# Side-chain requirements of a minibinder for a *Microcystis* DUF3782 protein

A glutamate flanked by two valines places a negative charge among the largely hydrophobic strands of the binding site on the target, a DUF3782 domain-containing protein from *Microcystis*. A 64-residue minibinder lays two helices across these strands. All structures and outcomes described here are computed predictions, plausible but untested by experiment.

Target sequence: MVAPACETLFLNRQIPVHQVSQRVRKGLDGKTLEIDVLVTNENHVLVVEVKSSLSVDDVKELIKNLTEFRQFFPEYNHKQLYGAVAGIEIEEGADKYAYRQGLFVLAQRGENVAILNDTDFQPKTW

Starting binder sequence: QPYKFIVTEEELQGVSRSIFEKMAREGVGESYEEVYRFFRGVMKAVSKIMERLKRELNEALANQ

Structure prediction before any mutation:
């Protein structure tokens, strides 16, 4: 048997049910909401915008999606709603703007992805 | 007990392909392997975020 490229074991039977949805596109009354990554568990929703080079405008687009989210997804109204932006590259000021808006900021750092938010960060609920 | 967020390999491949296709439509020339490695890291970070959020909610409820 060839050793797989990913040898990481996932223990899904020990973790509460979750859903990871890719590129969600939903229409409502002629409007469209498009989400790169939607992550849910029992009590939380995390909406993630993913870019090769993250700009302030990309962060503003995520914020617009977050403010509209509950209209498109009333089935999640019981959950706490959070946002994150992720970039391979971070354009000038995008990380600081996202932090100020209460968003998690994820960035490529070498072989890994780092959460750029410091220990003082308080995520906004939307 | 610590809350663990687990992502299957099938989920990683599916989301990575979707992100790769999006980046290609935007004119970005990143290889699929680069996008996959990036997104694998993103999901590890998301796991930490979800664990933090769960822990903070449990602490808030315990104080009620």
């Amino acid at each position: 048997m060839v050793a797989p490229a990913c040898e990481t074991l996932f223990l899904n039977r020990q973790i509460p049910v979750h859903q990871v949805s890719q590129r969600v596109r939903k229409g409502l009354d002629g409007k469209t909401l498009e989400i790169d990554v939607l992550v849910t568990n029992e009590n939380h929703v995390l909406v993630v915008e993913v870019k090769s080079s993250l700009s302030v405008d990309d962060v503003k687009e995520l914020i617009k999606n977050l403010t509209e989210f509950r209209q498109f997804f009333p089935e999640y109204n019981h959950k706490q709603l959070y946002g994150a932006v992720a970039g391979i590259e971070i354009e000038e000021g995008a990380d600081k703007y996202a932090y100020r808006q209460g968003l998690f900021v994820l960035a490529q750092r070498g072989e890994n992805v780092a959460i750029l938010n410091d220990t003082d960060f308080q995520p906004k609920t939307w | 007990q610590p809350y663990k967020f687990i992502v299957t390999e099938e989920e990683l491949q599916g989301v990575s392909r979707s992100i790769f296709e999006k980046m290609a439509r935007e004119g970005v020339g990143e290889s699929y392997e680069e996008v996959y490695r990036f997104f694998r890291g993103v999901m590890k970070a998301v796991s930490k975020i979800m664990e933090r959020l769960k822990r903070e909610l449990n602490e808030a409820l315990a104080n009620q």

The binder's first helix passes this glutamate, target Glu49, while its second runs from target Ala86 and Val113 toward His44. Each mutant edits the binder and is compared with the parent sequence, the best design up to that point. Edits are carried forward only when predicted binding improves.

## 1. Glu26 to Trp and Leu53 to Trp

Changing Glu26 to Trp and Leu53 to Trp greatly reduces predicted binding. In the parent sequence, Glu26 forms a salt bridge with target Lys51, while Leu53 rests against target His44 and Tyr82. The mutant cannot be placed reliably. Lost charge pairing, excess bulk or both could be responsible.

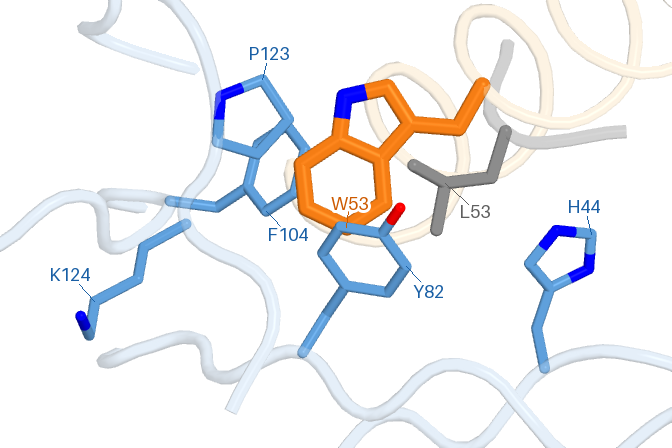
Leu53 to Trp, overlaid on the parent pose near target His44 and Tyr82, with the old side chain gray, the new one orange and target residues blue. Dashes in these pictures mark polar contacts in a single prediction; the discussion ignores those that don't recur across predictions.

## 2. Phe38 to Val and Met50 to Ser

Phe38 to Val with Met50 to Ser gives a large predicted loss. Phe38 covers a broad target patch that includes Ala86, Gly87, Ile88 and Val113, and Met50 lies against target Val39, Asn41 and Leu46. Both replacements remove nonpolar surface from the second helix, which may explain why no dependable pose emerges.

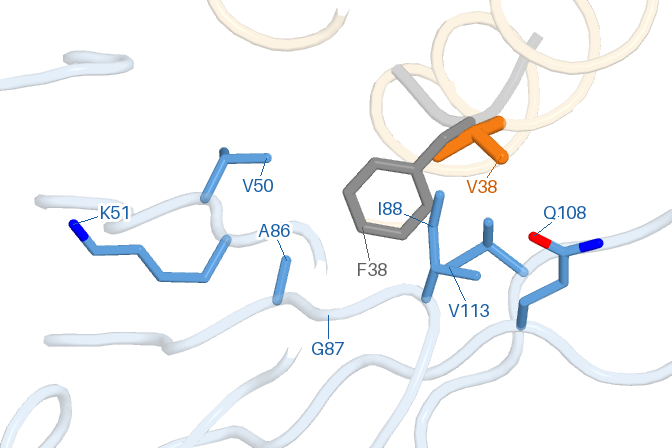
Phe38 to Val, with target Val50, Ala86, Gly87, Ile88 and Val113.

## 3. Leu12 to Phe and Met50 to Val

Together, Leu12 to Phe and Met50 to Val are predicted to impair binding severely. The binder's placement becomes uncertain. Leu12 has no persistent target contact, so suspicion falls on position 50, where valine is shorter than methionine and less suited to a helix. Phe12 could, however, disturb the binder's own fold.

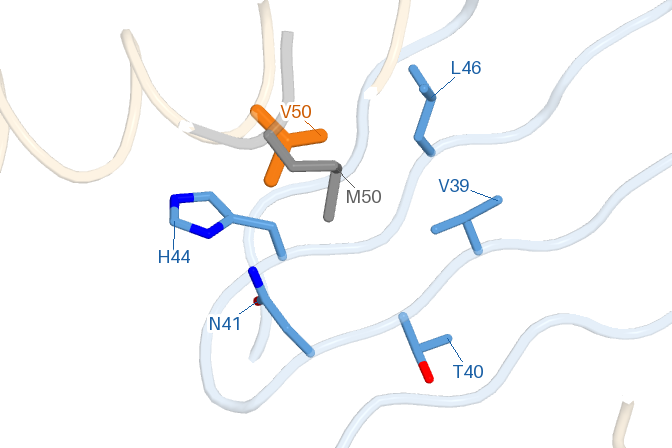
Met50 to Val, overlaid on the parent pose near target Val39, Asn41 and Leu46.

## 4. Gly14 to Val and Leu53 to Val

Predicted binding is sharply reduced by Gly14 to Val with Leu53 to Val. Gly14 only grazes target Gln22, whereas Leu53 sits against target His44 and Tyr82. The mutant has no well-defined pose. A β-branched residue in each helix may weaken the scaffold, and Val53 may also fall short of its partners.

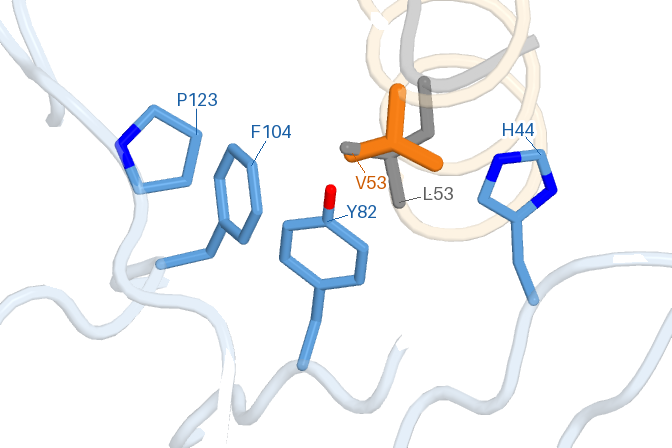
Leu53 to Val, with target His44, Tyr82, Phe104 and Pro123.

## 5. Lys22 to Ile

The single edit Lys22 to Ile causes a large predicted loss. Lys22 forms salt bridges with target Asp36 and Glu49 and a hydrogen bond to the backbone of target Val50. Isoleucine's side chain can supply none of these, and the binder no longer settles convincingly. The lysine thus appears valuable despite the like charge of target Lys51 nearby.

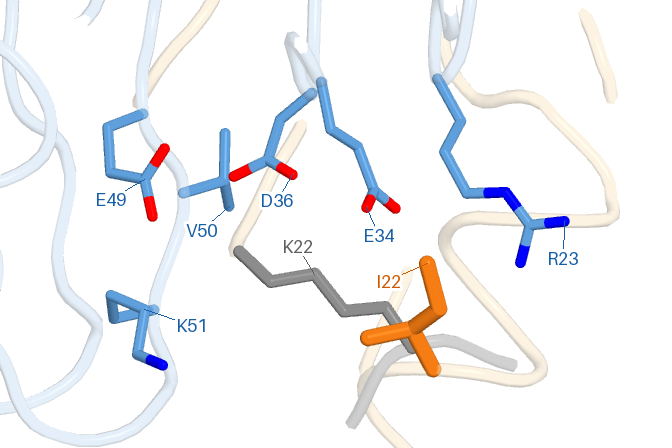
Lys22 to Ile, overlaid on the parent pose near target Asp36, Glu49, Val50 and Lys51.

## 6. Lys22 to Trp

Lys22 to Trp is predicted to impair binding greatly. The binder adopts another pose, in which Trp22 meets target Gln122 and Pro123 instead of the acidic pair. Since both aliphatic and aromatic replacements fare poorly, the missing ammonium group is the likely common cause.

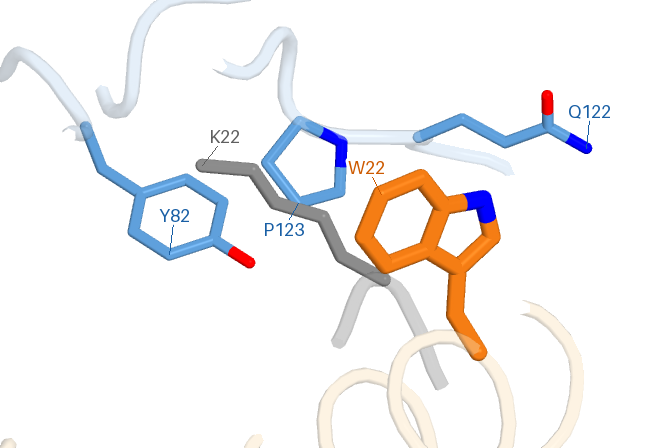
Lys22 to Trp, with the parent overlaid on the new pose near target Tyr82, Gln122 and Pro123.

## 7. Phe5 to Met and Tyr36 to Ile

Combining Phe5 to Met with Tyr36 to Ile strongly reduces predicted binding. Originally, Phe5 lies against target His18 and Val39, and Tyr36 brushes target Cys6. In the mutant's altered pose, Met5 only skims target Ala114 and Leu116, and Ile36 has no lasting partner. Either ring might help maintain the original arrangement.

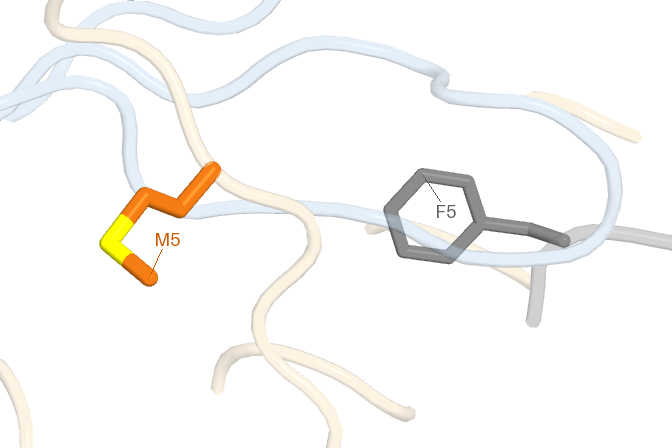
Phe5 to Met, with the parent overlaid on the new pose and no target residue close enough to draw.

## 8. Met23 to Phe and Lys54 to Gln

Met23 to Phe with Lys54 to Gln improves predicted binding. Phe23 retains the methionine's contacts with target Lys51 and Ser52 and adds target Val50. Where Lys54 scarcely reaches target His44, Gln54 rests against it and hydrogen-bonds to target Asn43. Elsewhere, binder Tyr3 gains a hydrogen bond to target Asn41. Fuller packing and better polar pairing may both contribute, and both edits enter the parent sequence.

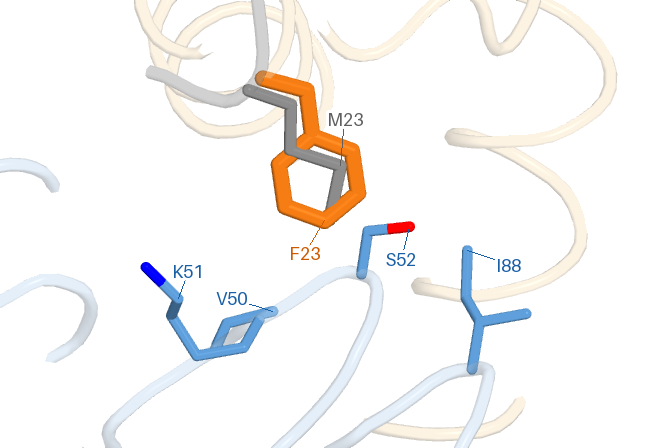
Met23 to Phe, with target Val50, Lys51, Ser52 and Ile88.

## 9. Gly41 to Arg

Gly41 to Arg leaves predicted binding essentially unchanged. Glycine makes only glancing contact with target Val113, whereas arginine extends along target Glu111, Asn112 and Val113 and hydrogen-bonds to the Glu111 backbone. The cost of ordering a flexible side chain may offset these additions.

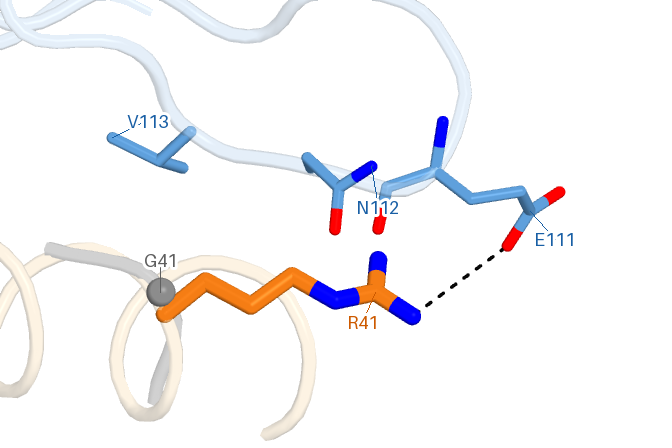
Gly41 to Arg, with target Glu111, Asn112 and Val113.

## 10. Lys48 to Arg

Lys48 to Arg brings no appreciable predicted gain or loss. In the current parent sequence, Lys48 only brushes target Ile115, and arginine is similarly peripheral to target Val113 and Ile115. The edit preserves the charge and adds little packing.

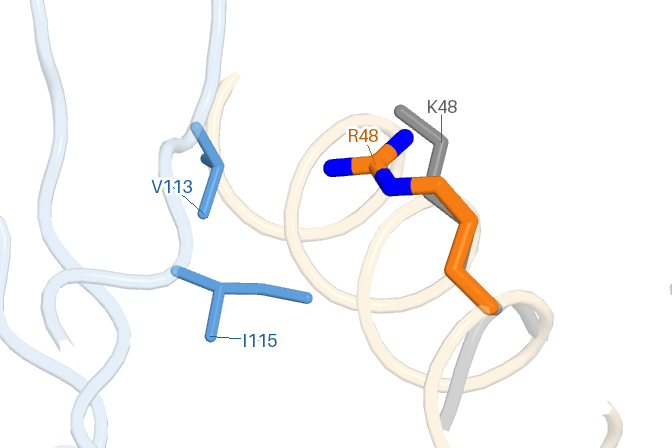
Lys48 to Arg, with target Val113 and Ile115.

## 11. Val42 to Arg

A large predicted loss follows from Val42 to Arg. Valine fits against target Ala86 and Val113, a nonpolar surface that probably offers neither room nor compensation for a long, charged side chain. No reliable arrangement of the complex is found.

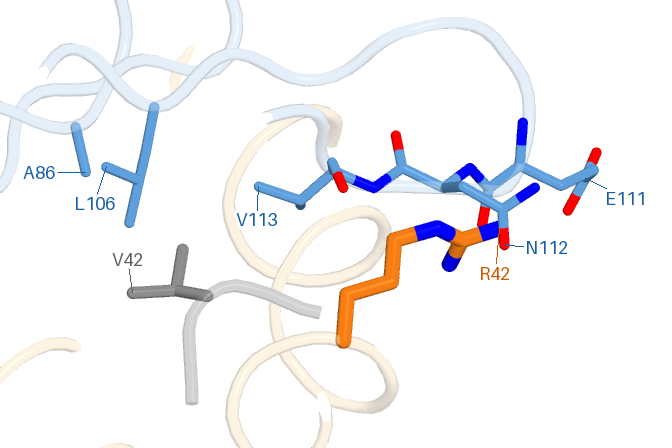
Val42 to Arg, overlaid on the parent pose near target Ala86, Leu106 and Val113.

## 12. Met50 to Arg

With Met50 to Arg, predicted binding is greatly reduced. Arginine abandons target Val39, Asn41 and Leu46 for target His18. Binder Phe5 meanwhile loses its contact with that histidine, and binder Tyr3 its hydrogen bond to target Asn41. The charge seems ill suited to the methionine's site, and its relocation may displace the binder's N-terminal loop.

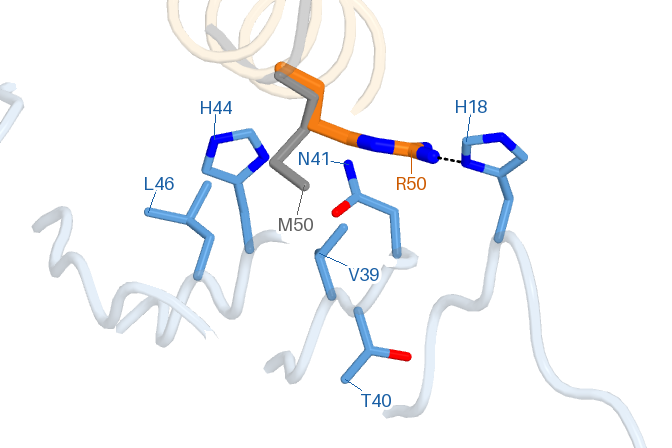
Met50 to Arg, with target His18, Val39, Asn41 and Leu46.

## 13. Met50 to Leu

Met50 to Leu has little effect on predicted binding. Leucine makes only light contact with target Val39, Asn41 and His44, so the methionine's closer fit appears dispensable. Set beside serine, valine and arginine, it suggests a need for a fairly long, nonpolar, helix-compatible residue, although the first two came with other edits.

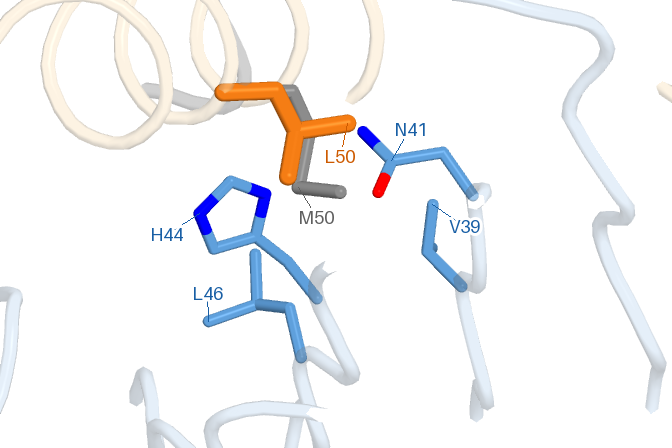
Met50 to Leu, with target Val39, Asn41, His44 and Leu46.

## 14. Tyr3 to Arg and Arg52 to Phe

After Tyr3 to Arg and Arg52 to Phe, predicted binding is about the same. Position 3 loses its hydrogen bond to target Asn41, while position 52 exchanges one with the target Phe121 backbone for packing against target Phe104 and Pro123. Either these bonds matter little or the new packing compensates.

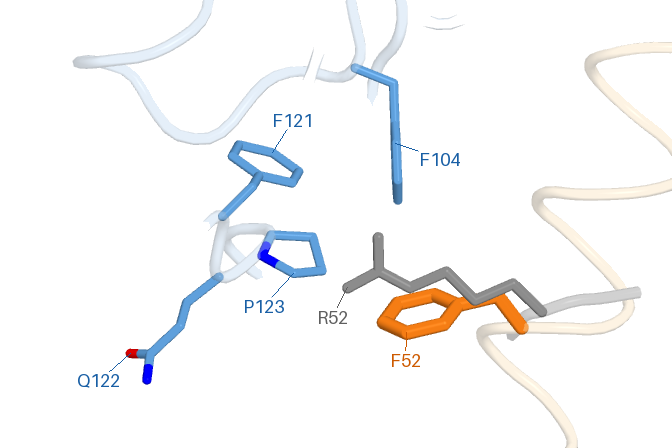
Arg52 to Phe, with target Phe104, Phe121, Gln122 and Pro123.

## 15. Lys48 to Val

Lys48 to Val is predicted to be neutral for binding. Valine sits more firmly against target Ile115 than lysine does, while binder Glu11 loses contact with target Val20. With lysine, arginine and valine all comparable, position 48 apparently requires neither charge nor length.

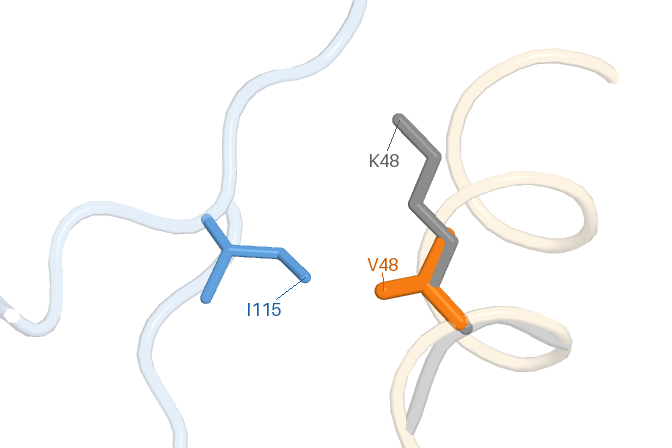
Lys48 to Val, with target Ile115.

## 16. Ile19 to Val and Phe38 to Trp

Pairing Ile19 to Val with Phe38 to Trp produces a large predicted loss. The local contacts do not explain it: Val19 still meets target Val50, and Trp38 keeps the phenylalanine's partners while adding target Val50 and a hydrogen bond to target Gln108. Some contacts elsewhere disappear, including that of binder Glu30 with target Ile88, but neither edit can be singled out.

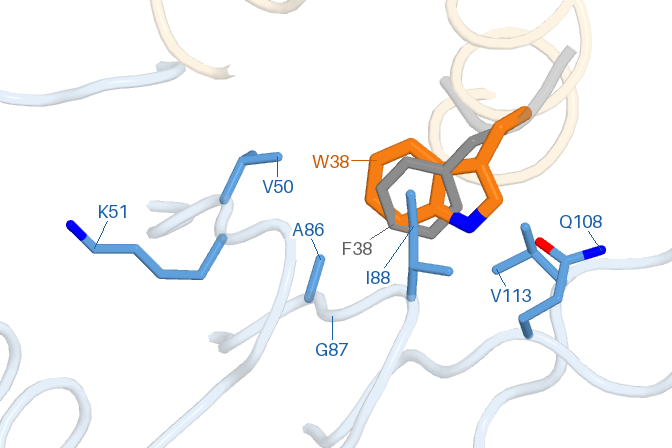
Phe38 to Trp, with target Val50, Ala86, Ile88, Gln108 and Val113.

## 17. Val15 to Lys

Val15 to Lys is predicted to impair binding severely. Valine lies against target Gln22 and Val37, whereas lysine finds no consistent partner and the binder takes up a different position. Burying a charge beside target Val37 is probably too costly.

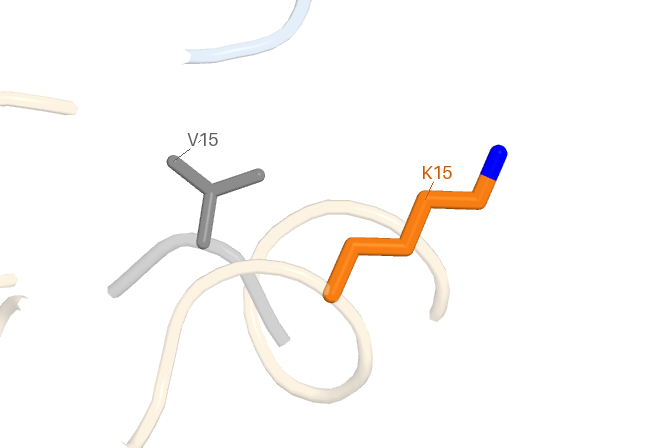
Val15 to Lys, with the parent overlaid on the new pose and no target residue close enough to draw.

## 18. Glu11 to Gln and Gly14 to Ala

Glu11 to Gln and Gly14 to Ala leave predicted binding effectively unchanged. Gln11 gives up the glutamate's hydrogen bond to target His18 and loosens against target Val20, while Ala14, like glycine, just reaches target Gln22. The hydrogen bond seems expendable, and a methyl group at position 14 tolerable.

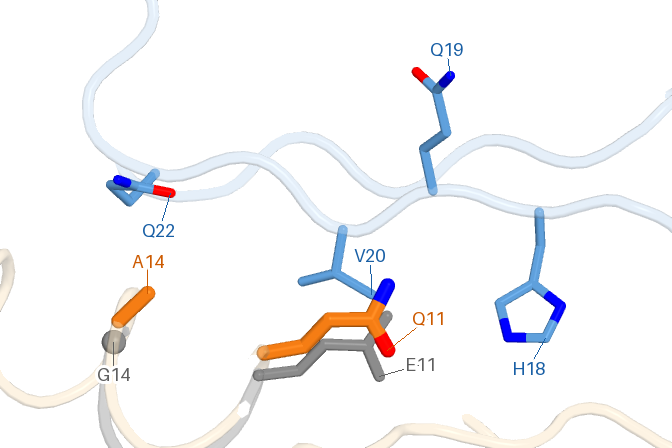
Glu11 to Gln and Gly14 to Ala, with target His18, Gln19, Val20 and Gln22.

## 19. Phe39 to Met

Phe39 to Met yields a predicted gain. Methionine keeps the contact with target Val50 but releases target Val37, and binder Ile19 now reaches target Asp36. A slimmer, flexible side chain may let the helices seat more comfortably. The edit is carried forward.

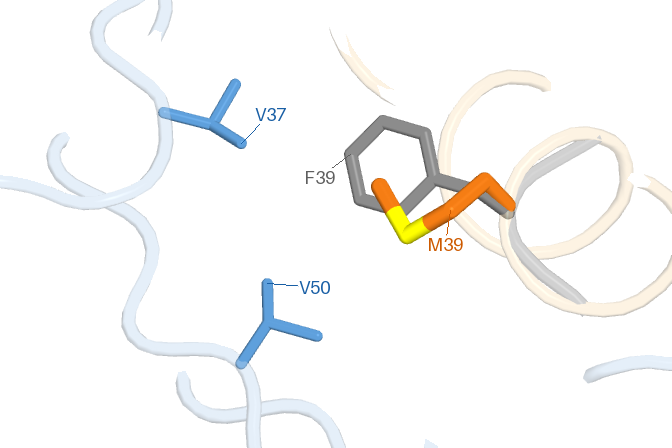
Phe39 to Met, with target Val37 and Val50.

## What the target asks of a binder

The best design combines Met23 to Phe, Phe39 to Met and Lys54 to Gln. Its predicted binding is much improved over the start, and its interface is modelled with confidence.

Final binder sequence: QPYKFIVTEEELQGVSRSIFEKFAREGVGESYEEVYRFMRGVMKAVSKIMERLQRELNEALANQ

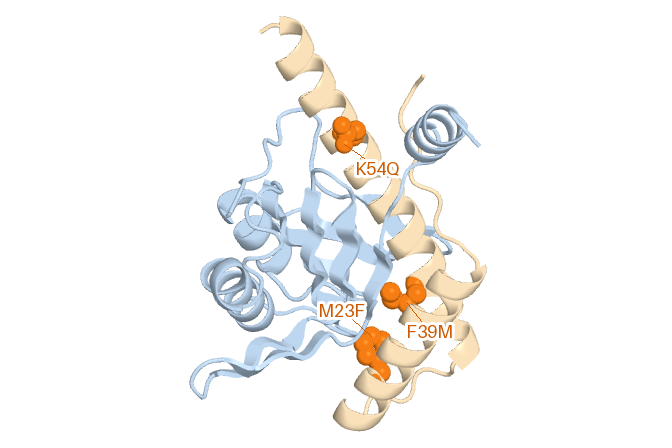
The final complex, with the target pale blue, the binder pale orange and side chains that differ from the start as orange spheres.

On the binder's first helix, the predictions favor a lysine at position 22 to pair with target Asp36 and Glu49, and a compact nonpolar residue at 15 against target Val37. On the second, they favor valine at 42 against target Ala86 and Val113, methionine over phenylalanine at 39 beside target Val50, and methionine or leucine at 50 near target Val39.

Evidence from paired edits, necessarily less direct, supports binder Phe23 beside target Val50, Phe38 over the target strand around Gly87, Leu53 against target His44 and Tyr82, and Gln54 as a hydrogen-bond partner for target Asn43. Binder positions 3, 11, 41, 48 and 52 tolerate the substitutions tried.

The predictions disfavor replacing Lys22 with a hydrophobic residue or placing long, positively charged side chains at binder positions 15, 42 and 50. Extra contacts alone do not reliably help. They favor instead a nonpolar face sized to fit the target's strands, with a positive charge placed where the acidic pair can receive it.